# Reshaping a nanobody against a CPCC domain

The surface this nanobody covers is made mostly of loops, with a few helical residues, and mixes aromatic and aliphatic side chains with charged groups and exposed backbone. It belongs to a cysteine-rich CPCC domain-containing protein from Burkholderiaceae.

Target sequence: MDLEYQCNCCDYFTVDARGEWEICPVCFWEDDGFGLDDLDSWSGANHGLTLRQARANFARIGACCEAMRSKVLPVEERGRYRYVPRQV

Starting nanobody: EVQLLESGGGEVQPGGSLRLSCAASGFTVGDSQMSWYRQAPGKQREWVSHINIFGSTHYAESVKGRFTISRDNAKNTLYLQMSSLRAEDTAVYYCARNFVTRYGNTKVWGQGTLVTVKP

Predicted structure:
């Protein structure tokens, strides 16, 4: 998969257009326009999560939040997307 | 099979109100990100509003304060309550479901319902 934009929660390249409210198939974060320069704003689209919280959740449970664990792409299928971890 | 059927369009005077409905089948409305789009004659389709699985709502600036998106999970139906209608709101209105596959986001569209605001 050669999608253009990196998901700000999980760092997989799963977004094909910014500003379209896309949902990342890997972690289920809804792209609401917050970037890594704004880790601590509450996201209404993501049930009040901040990106800082969501990134920590992904590291711990493989999803942006507990409610999305059953919806996310299984770990063994994530390799279809390019992955470039970012320091935050 | 996923299907979306819009209804409730019609002719209305400026300042009037309409409620659009989108009856869904093949999935549960409350489990999906649902949107309204519109397309005026000779224009590109534009996003109007969406509601996500958490119930969070968002609106295009041009309709903010005048339109309200909502859903009724018992009737499996999405709504758009439109008020203070203006001539520039004249368009075909489309219901859309966004669903996530292993390949990313995919939309399913309804057939549309026409709203005409007469001057």
């Amino acid at each position: 998969m050669d999608l253009e934009y990196q998901c700000n929660c999980c760092d997989y390249f799963t977004v094909d257009a910014r500003g379209e409210w896309e949902i990342c198939p890997v972690c289920f974060w809804e792209d609401d326009g917050f970037g890594l320069d704004d880790l601590d704003s509450w996201s209404g689209a993501n049930h009040g999560l901040t990106l800082r919280q969501a990134r920590a959740n992904f590291a711990r449970i493989g999803a942006c939040c507990e409610a999305m664990r059953s919806k996310v792409l299984p770990v063994e299928e994530r390799g279809r997307y390019r992955y470039v971890p970012r320091q935050v | 099979e996923v299907q979306l059927l819009e209804s409730g369009g019609g002719e209305v005077q400026p300042g009037g109100s309409l409620r659009l409905s989108c009856a869904a089948s093949g999935f549960t409305v409350g489990d999906s990100q649902m949107s309204w789009y519109r397309q005026a004659p000779g224009k590109q389709r534009e996003w109007v509003s969406h509601i996500n699985i958490f119930g969070s709502t968002h609106y295009a600036e041009s309709v903010k304060g005048r339109f309200t998106i909502s859903r009724d999970n018992a009737k499996n139906t999405l709504y758009l309550q439109m008020s203070s209608l203006r001539a520039e709101d004249t368009a075909v209105y489309y219901c859309a479901r966004n669903f996530v596959t292993r390949y990313g986001n995919t939309k399913v569209w309804g057939q549309g319902t026409l709203v005409t605001v007469k001057p």

Numbering runs sequentially along each chain, without an antibody scheme. Every structure and every effect on binding described here comes from computation, not from experiment. Each mutant is made from and compared with the parent, meaning the best design so far.

## N98Y

Q: What does a tyrosine do at position 98 of CDR3, the third binding loop?

A: N98Y is predicted to weaken binding greatly. The parent's asparagine only grazes target W21 and I23, yet the mutant has no reliable modelled pose. Such light contacts do not explain so large a loss.

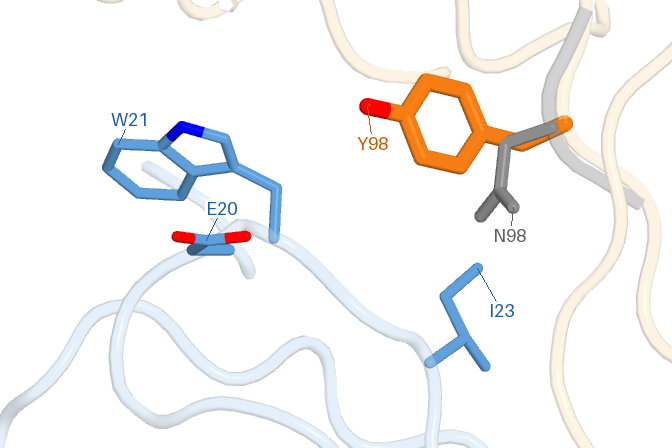
N98Y beside target E20, W21 and I23, with the old side chain gray, the new one orange and target residues blue. Here and below, any dashes link polar atoms that lie close in one sampled model; the discussion ignores those that don't recur across predictions.

## G104M

Q: How does methionine fare in place of this CDR3 glycine?

A: G104M is predicted to be severely damaging. The glycine backbone hydrogen-bonds to target Y81, and the mutant cannot be placed with confidence. The loop may depend on glycine's small size or unusual backbone freedom.

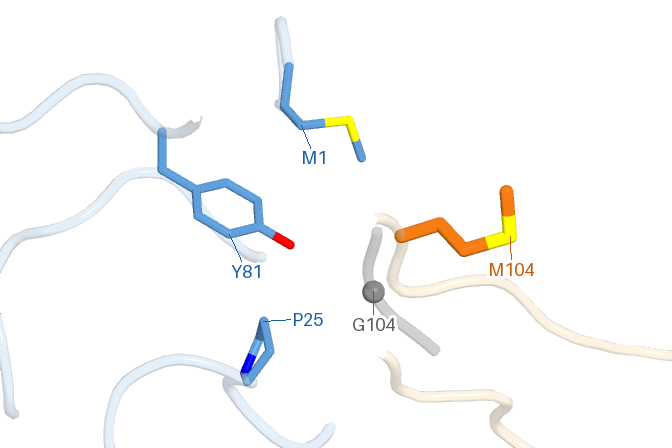
G104M near target M1, P25 and Y81.

## V100L and N105K

Q: What follows from putting leucine and lysine into CDR3 together?

A: The pair is predicted to weaken binding sharply. In the parent, V100 rests against target I23, P25 and F28, while N105 lies against target E22 and hydrogen-bonds to the I23 backbone. No dependable complex emerges, and the effects of the two replacements cannot be separated.

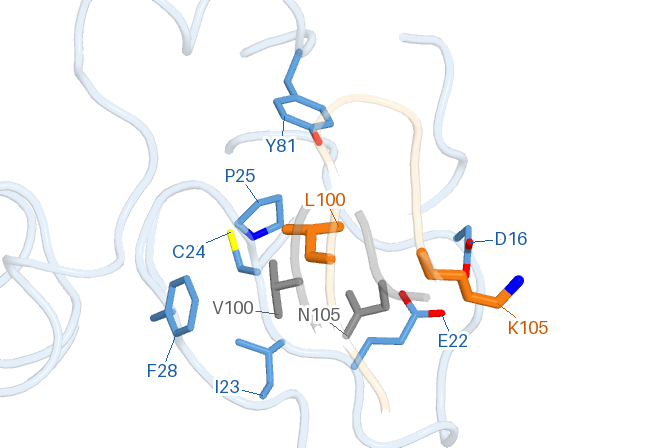
V100L and N105K laid onto the parent's pose, near target E22, I23, P25 and F28.

## N52H and F54H

Q: How do two histidines behave in CDR2?

A: Together they are predicted to be highly damaging. Binder N52 hydrogen-bonds to target E30 and the A45 backbone, and binder F54 leans on target H47 and M68. The mutant's placement is uncertain, but histidine might disturb either the hydrogen-bond geometry or the hydrophobic packing.

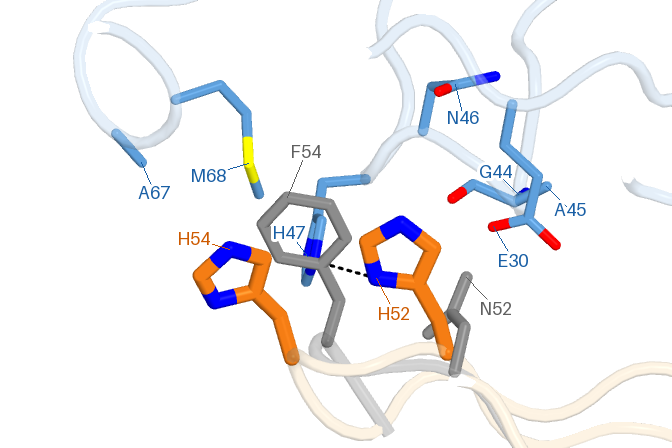
N52H and F54H with target E30, A45, H47 and M68.

## T101Y

Q: What happens when a CDR3 threonine becomes tyrosine?

A: T101Y is predicted to weaken binding. The threonine merely brushes target P25, and without a trustworthy pose for the mutant, the cause stays unclear.

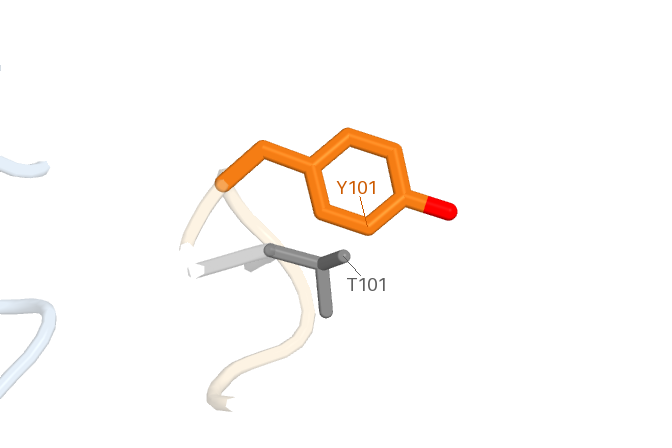
T101Y, with no target residue near enough to be drawn.

## N98E

Q: What about a negative charge at CDR3 position 98?

A: N98E is predicted to be very damaging. The asparagine's faint contact with target W21 and I23 gives way to an unresolved binding mode. An acid may be unwelcome near this glutamate-rich target loop, although charge cannot account for the tyrosine result.

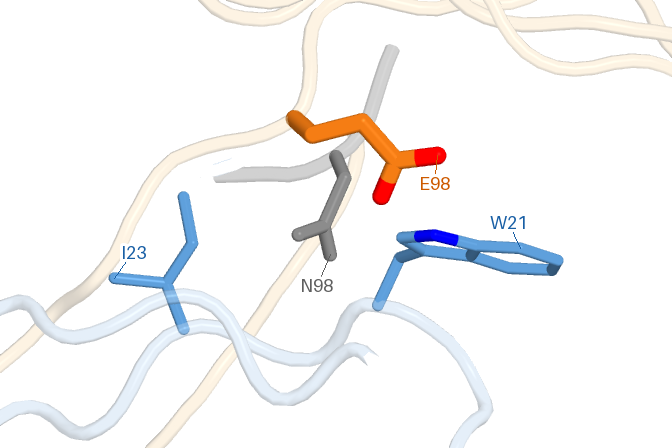
N98E beside target W21 and I23.

## F54Y and N98R

Q: How does a tyrosine in CDR2 combine with an arginine in CDR3?

A: The combination is predicted to be tolerated, with binding about unchanged, so the parent stays. Binder Y54 keeps phenylalanine's contacts with target H47 and M68, and R98 reaches the backbone of target E20 and W21 with hydrogen bonds.

Elsewhere, gains such as binder W47 meeting target E20 may be offset by losses: binder Q33 gives up its bond to the target W21 backbone, and binder I53 leaves target M68. Since arginine fits here, size alone seems not to explain the earlier results at position 98.

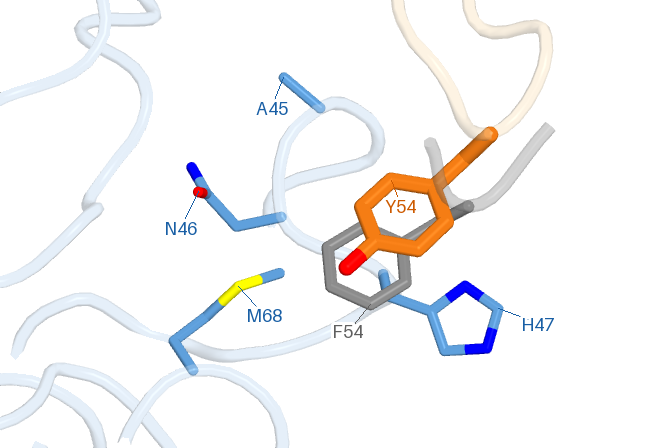
F54Y with target A45, N46, H47 and M68.

## R102W

Q: What comes of exchanging a CDR3 arginine for tryptophan?

A: R102W is predicted to strengthen binding, and this mutant becomes the parent. The arginine forms a salt bridge with target E77 but also sits against the like charge of target R80. Tryptophan packs against target L73, P74 and E77 while keeping the backbone hydrogen bond to Y81. Burying a broad ring and relieving repulsion probably outweigh the lost salt bridge.

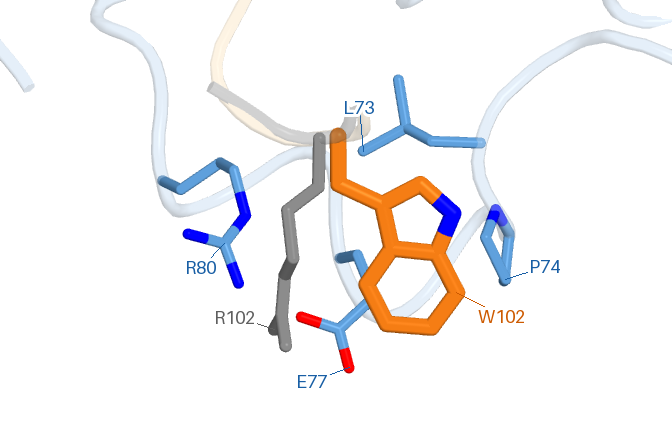
R102W among target L73, P74, E77 and R80.

## N52W and I53Q

Q: What do tryptophan and glutamine do side by side in CDR2?

A: They are predicted to weaken binding. Binder W52 contacts target W21, E30, D32 and A45, but lacks asparagine's hydrogen bonds. Position 53 moves from target M68 to I23, F28 and E30, hydrogen-bonding to the last. Meanwhile, binder H50 loses its bond to target E30, and binder N105 its packing against target I23. The new contacts apparently do not repay those displaced.

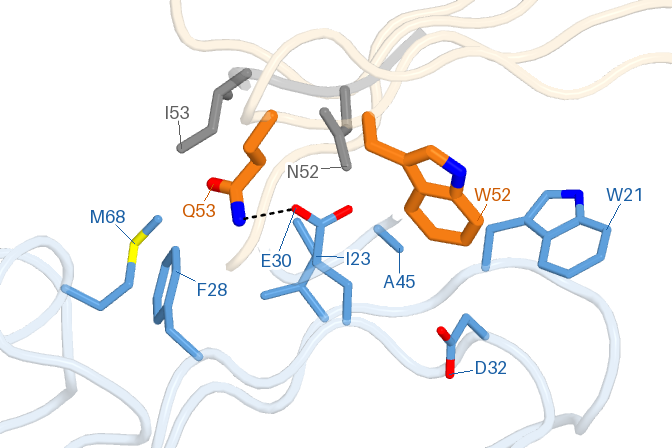
N52W and I53Q near target W21, I23, F28, E30, D32, A45 and M68.

## N105D

Q: What is the effect of turning this CDR3 amide into an acid?

A: N105D is predicted to weaken binding drastically. The parent's asparagine nestles against target E22 and I23 and hydrogen-bonds to the I23 backbone; the mutant finds no convincing fit. Aspartate has nearly the same shape, so the likely problem is its missing hydrogen-bond donor or its charge beside target E22.

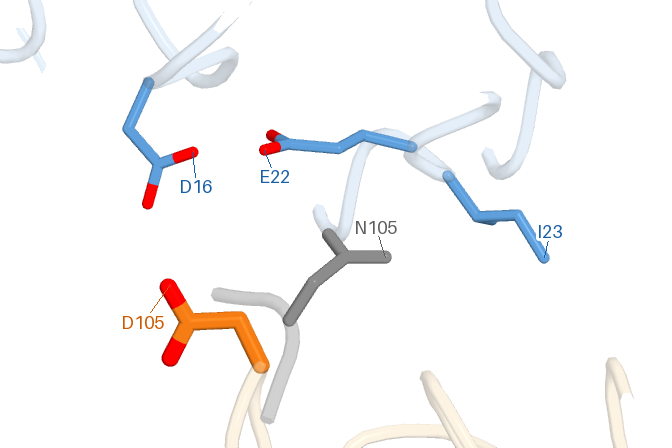
N105D laid onto the parent's pose, beside target D16, E22 and I23.

## S56T

Q: What does an extra methyl group do at CDR2 position 56?

A: S56T is predicted to be neutral and is not carried forward. Threonine keeps serine's hydrogen bond to the target G44 backbone and adds packing against G44 and A45, without evident benefit.

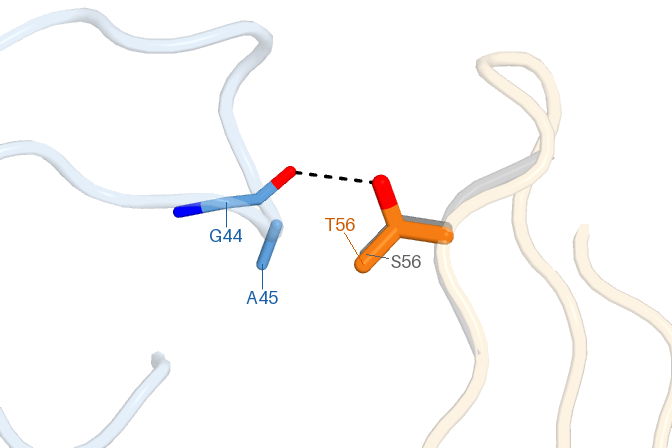
S56T next to target G44 and A45.

## Q33S

Q: How does a shorter polar side chain perform in CDR1?

A: Q33S is predicted to be damaging. Glutamine hydrogen-bonds to target E30 and the W21 backbone, whereas serine hardly reaches either, suggesting that length matters. Binder Y37 gains a hydrogen bond to target E20, but binder N105 also loses its packing against target I23.

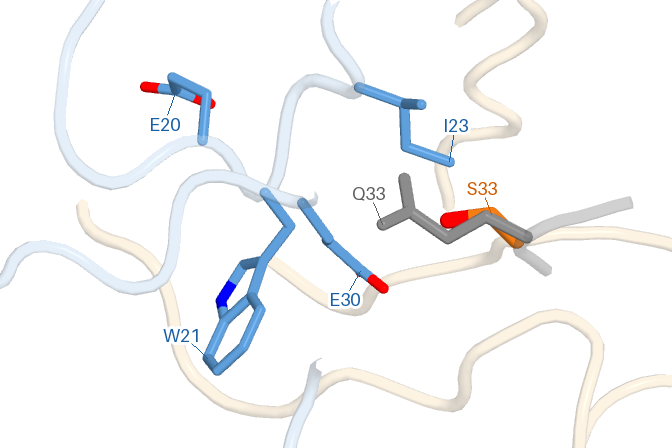
Q33S with target E20, W21, I23 and E30.

## Q33S and G104S

Q: What if serine enters both CDR1 and CDR3?

A: This mutant is predicted to weaken binding severely. The parent's bonds from Q33 to target W21 and E30, and from G104 to target Y81, cannot be traced in so uncertain a complex. The loss exceeds that of Q33S alone, again hinting that position 104 needs glycine.

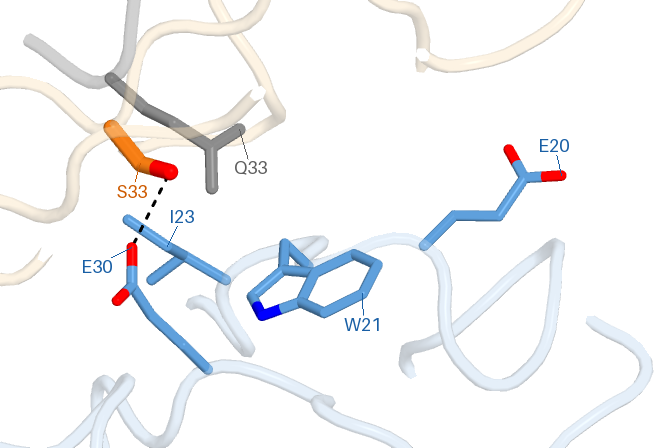
Q33S in the double mutant, near target E20, W21, I23 and E30.

## N105P

Q: How does CDR3 respond to proline at position 105?

A: N105P is predicted to be deeply damaging, with no credible bound arrangement. Proline cannot reproduce asparagine's side-chain hydrogen bond to the target I23 backbone, and its ring may also distort the loop.

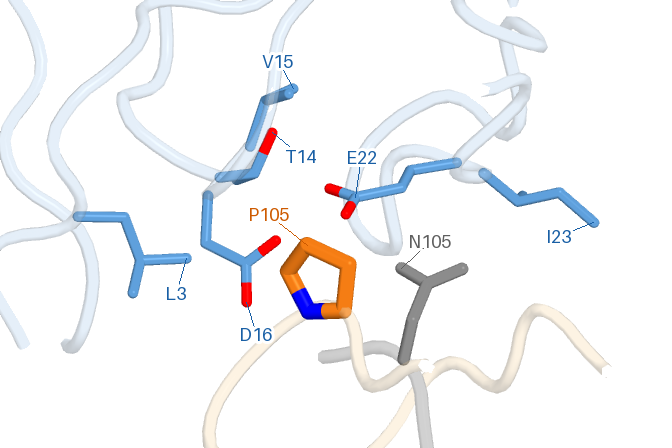
N105P near target D16, E22 and I23.

## Q33L and N105Y

Q: What happens when amides in CDR1 and CDR3 become leucine and tyrosine?

A: These replacements are predicted to weaken binding greatly, leaving the pose in doubt. They remove the amides that bond to target W21, E30 and I23. Neither is isolated here, though every mutant lacking N105 fares badly.

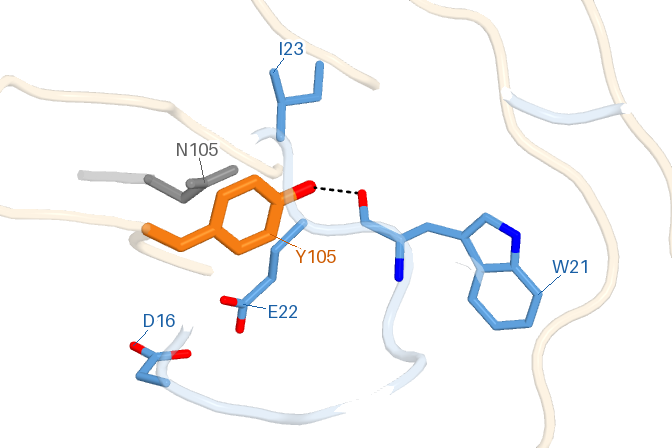
N105Y with target D16, W21, E22 and I23.

## V100I

Q: What difference does one more carbon make at CDR3 position 100?

A: V100I is predicted to be severely damaging. Valine sits against target I23, P25 and F28, while isoleucine yields no reliable placement. A tight hydrophobic site would explain this, and is consistent with the earlier mutant containing V100L.

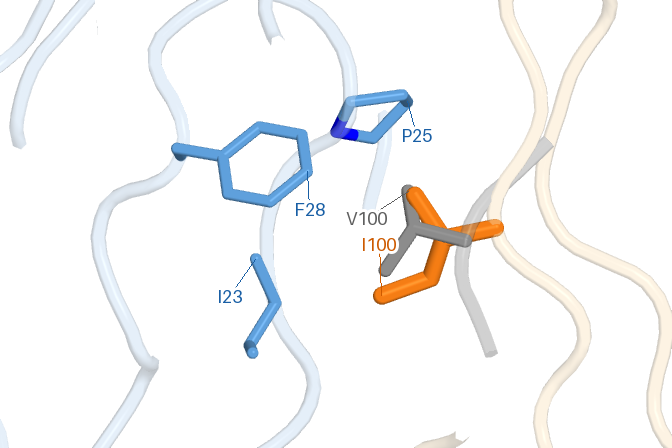
V100I beside target I23, P25 and F28.

## H50V and Y103N

Q: How does valine in CDR2 pair with asparagine in CDR3?

A: The pair is predicted to be advantageous, and both replacements are kept. Binder V50 still touches target W21 but gives up histidine's hydrogen bond to E30. Binder N103 trades tyrosine's packing against target M1 and R80 for a hydrogen bond to R80 and a backbone bond to Y81.

The binder's framework residues Y37 and W47 also engage target E20, while binder I53 and N105 lose packing against target M68 and I23, respectively. Either replacement, or both, could supply the gain.

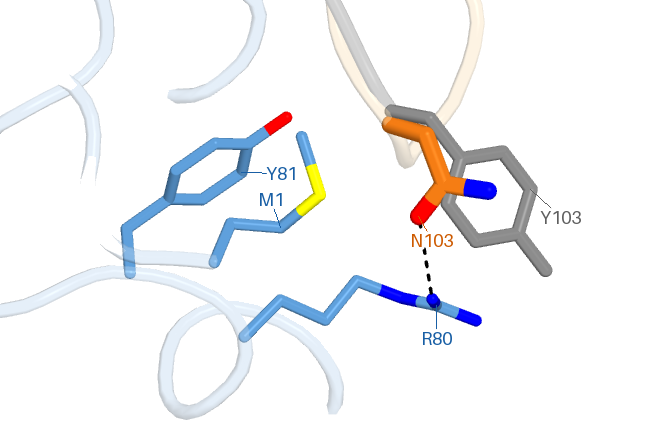
Y103N near target M1, R80 and Y81.

## The resulting design

The best design overall carries H50V, R102W and Y103N. It is predicted to bind far better than the starting nanobody, with moderate confidence in the modelled interface.

Final nanobody: EVQLLESGGGEVQPGGSLRLSCAASGFTVGDSQMSWYRQAPGKQREWVSVINIFGSTHYAESVKGRFTISRDNAKNTLYLQMSSLRAEDTAVYYCARNFVTWNGNTKVWGQGTLVTVKP

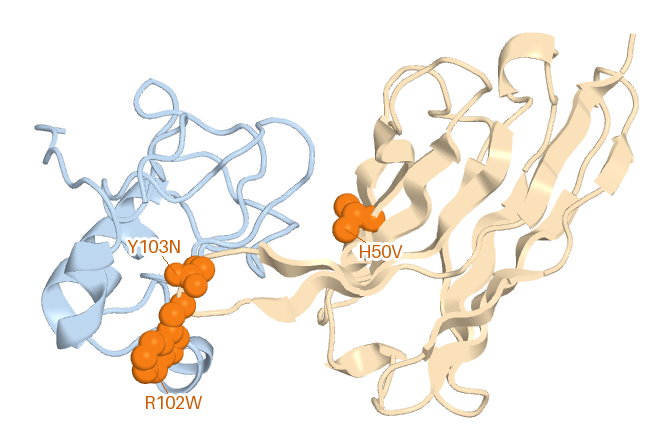
The whole final complex, with the target pale blue, the binder pale orange and side chains that differ from the start as orange spheres.

## What this target wants from a binder

In CDR3, the predictions favor a large neutral aromatic at 102 against target L73, P74, E77 and R80, and a compact valine at 100 against target I23, P25 and F28. They also favor glycine at 104, bonding to target Y81, and asparagine at 105, bonding to the target I23 backbone.

In the other loops, the preferred binder keeps amides at 33 and 52 to hydrogen-bond with target E30 and nearby backbone, and an aromatic ring at 54 against target H47 and M68. Valine at 50 and asparagine at 103 are favored as a pair.

The predictions argue against enlarging binder positions 100 or 104, shortening 33 or replacing N105, and against tyrosine at 98 or 101 or glutamate at 98. They give little reason to trade existing hydrogen bonds for bulk at position 52.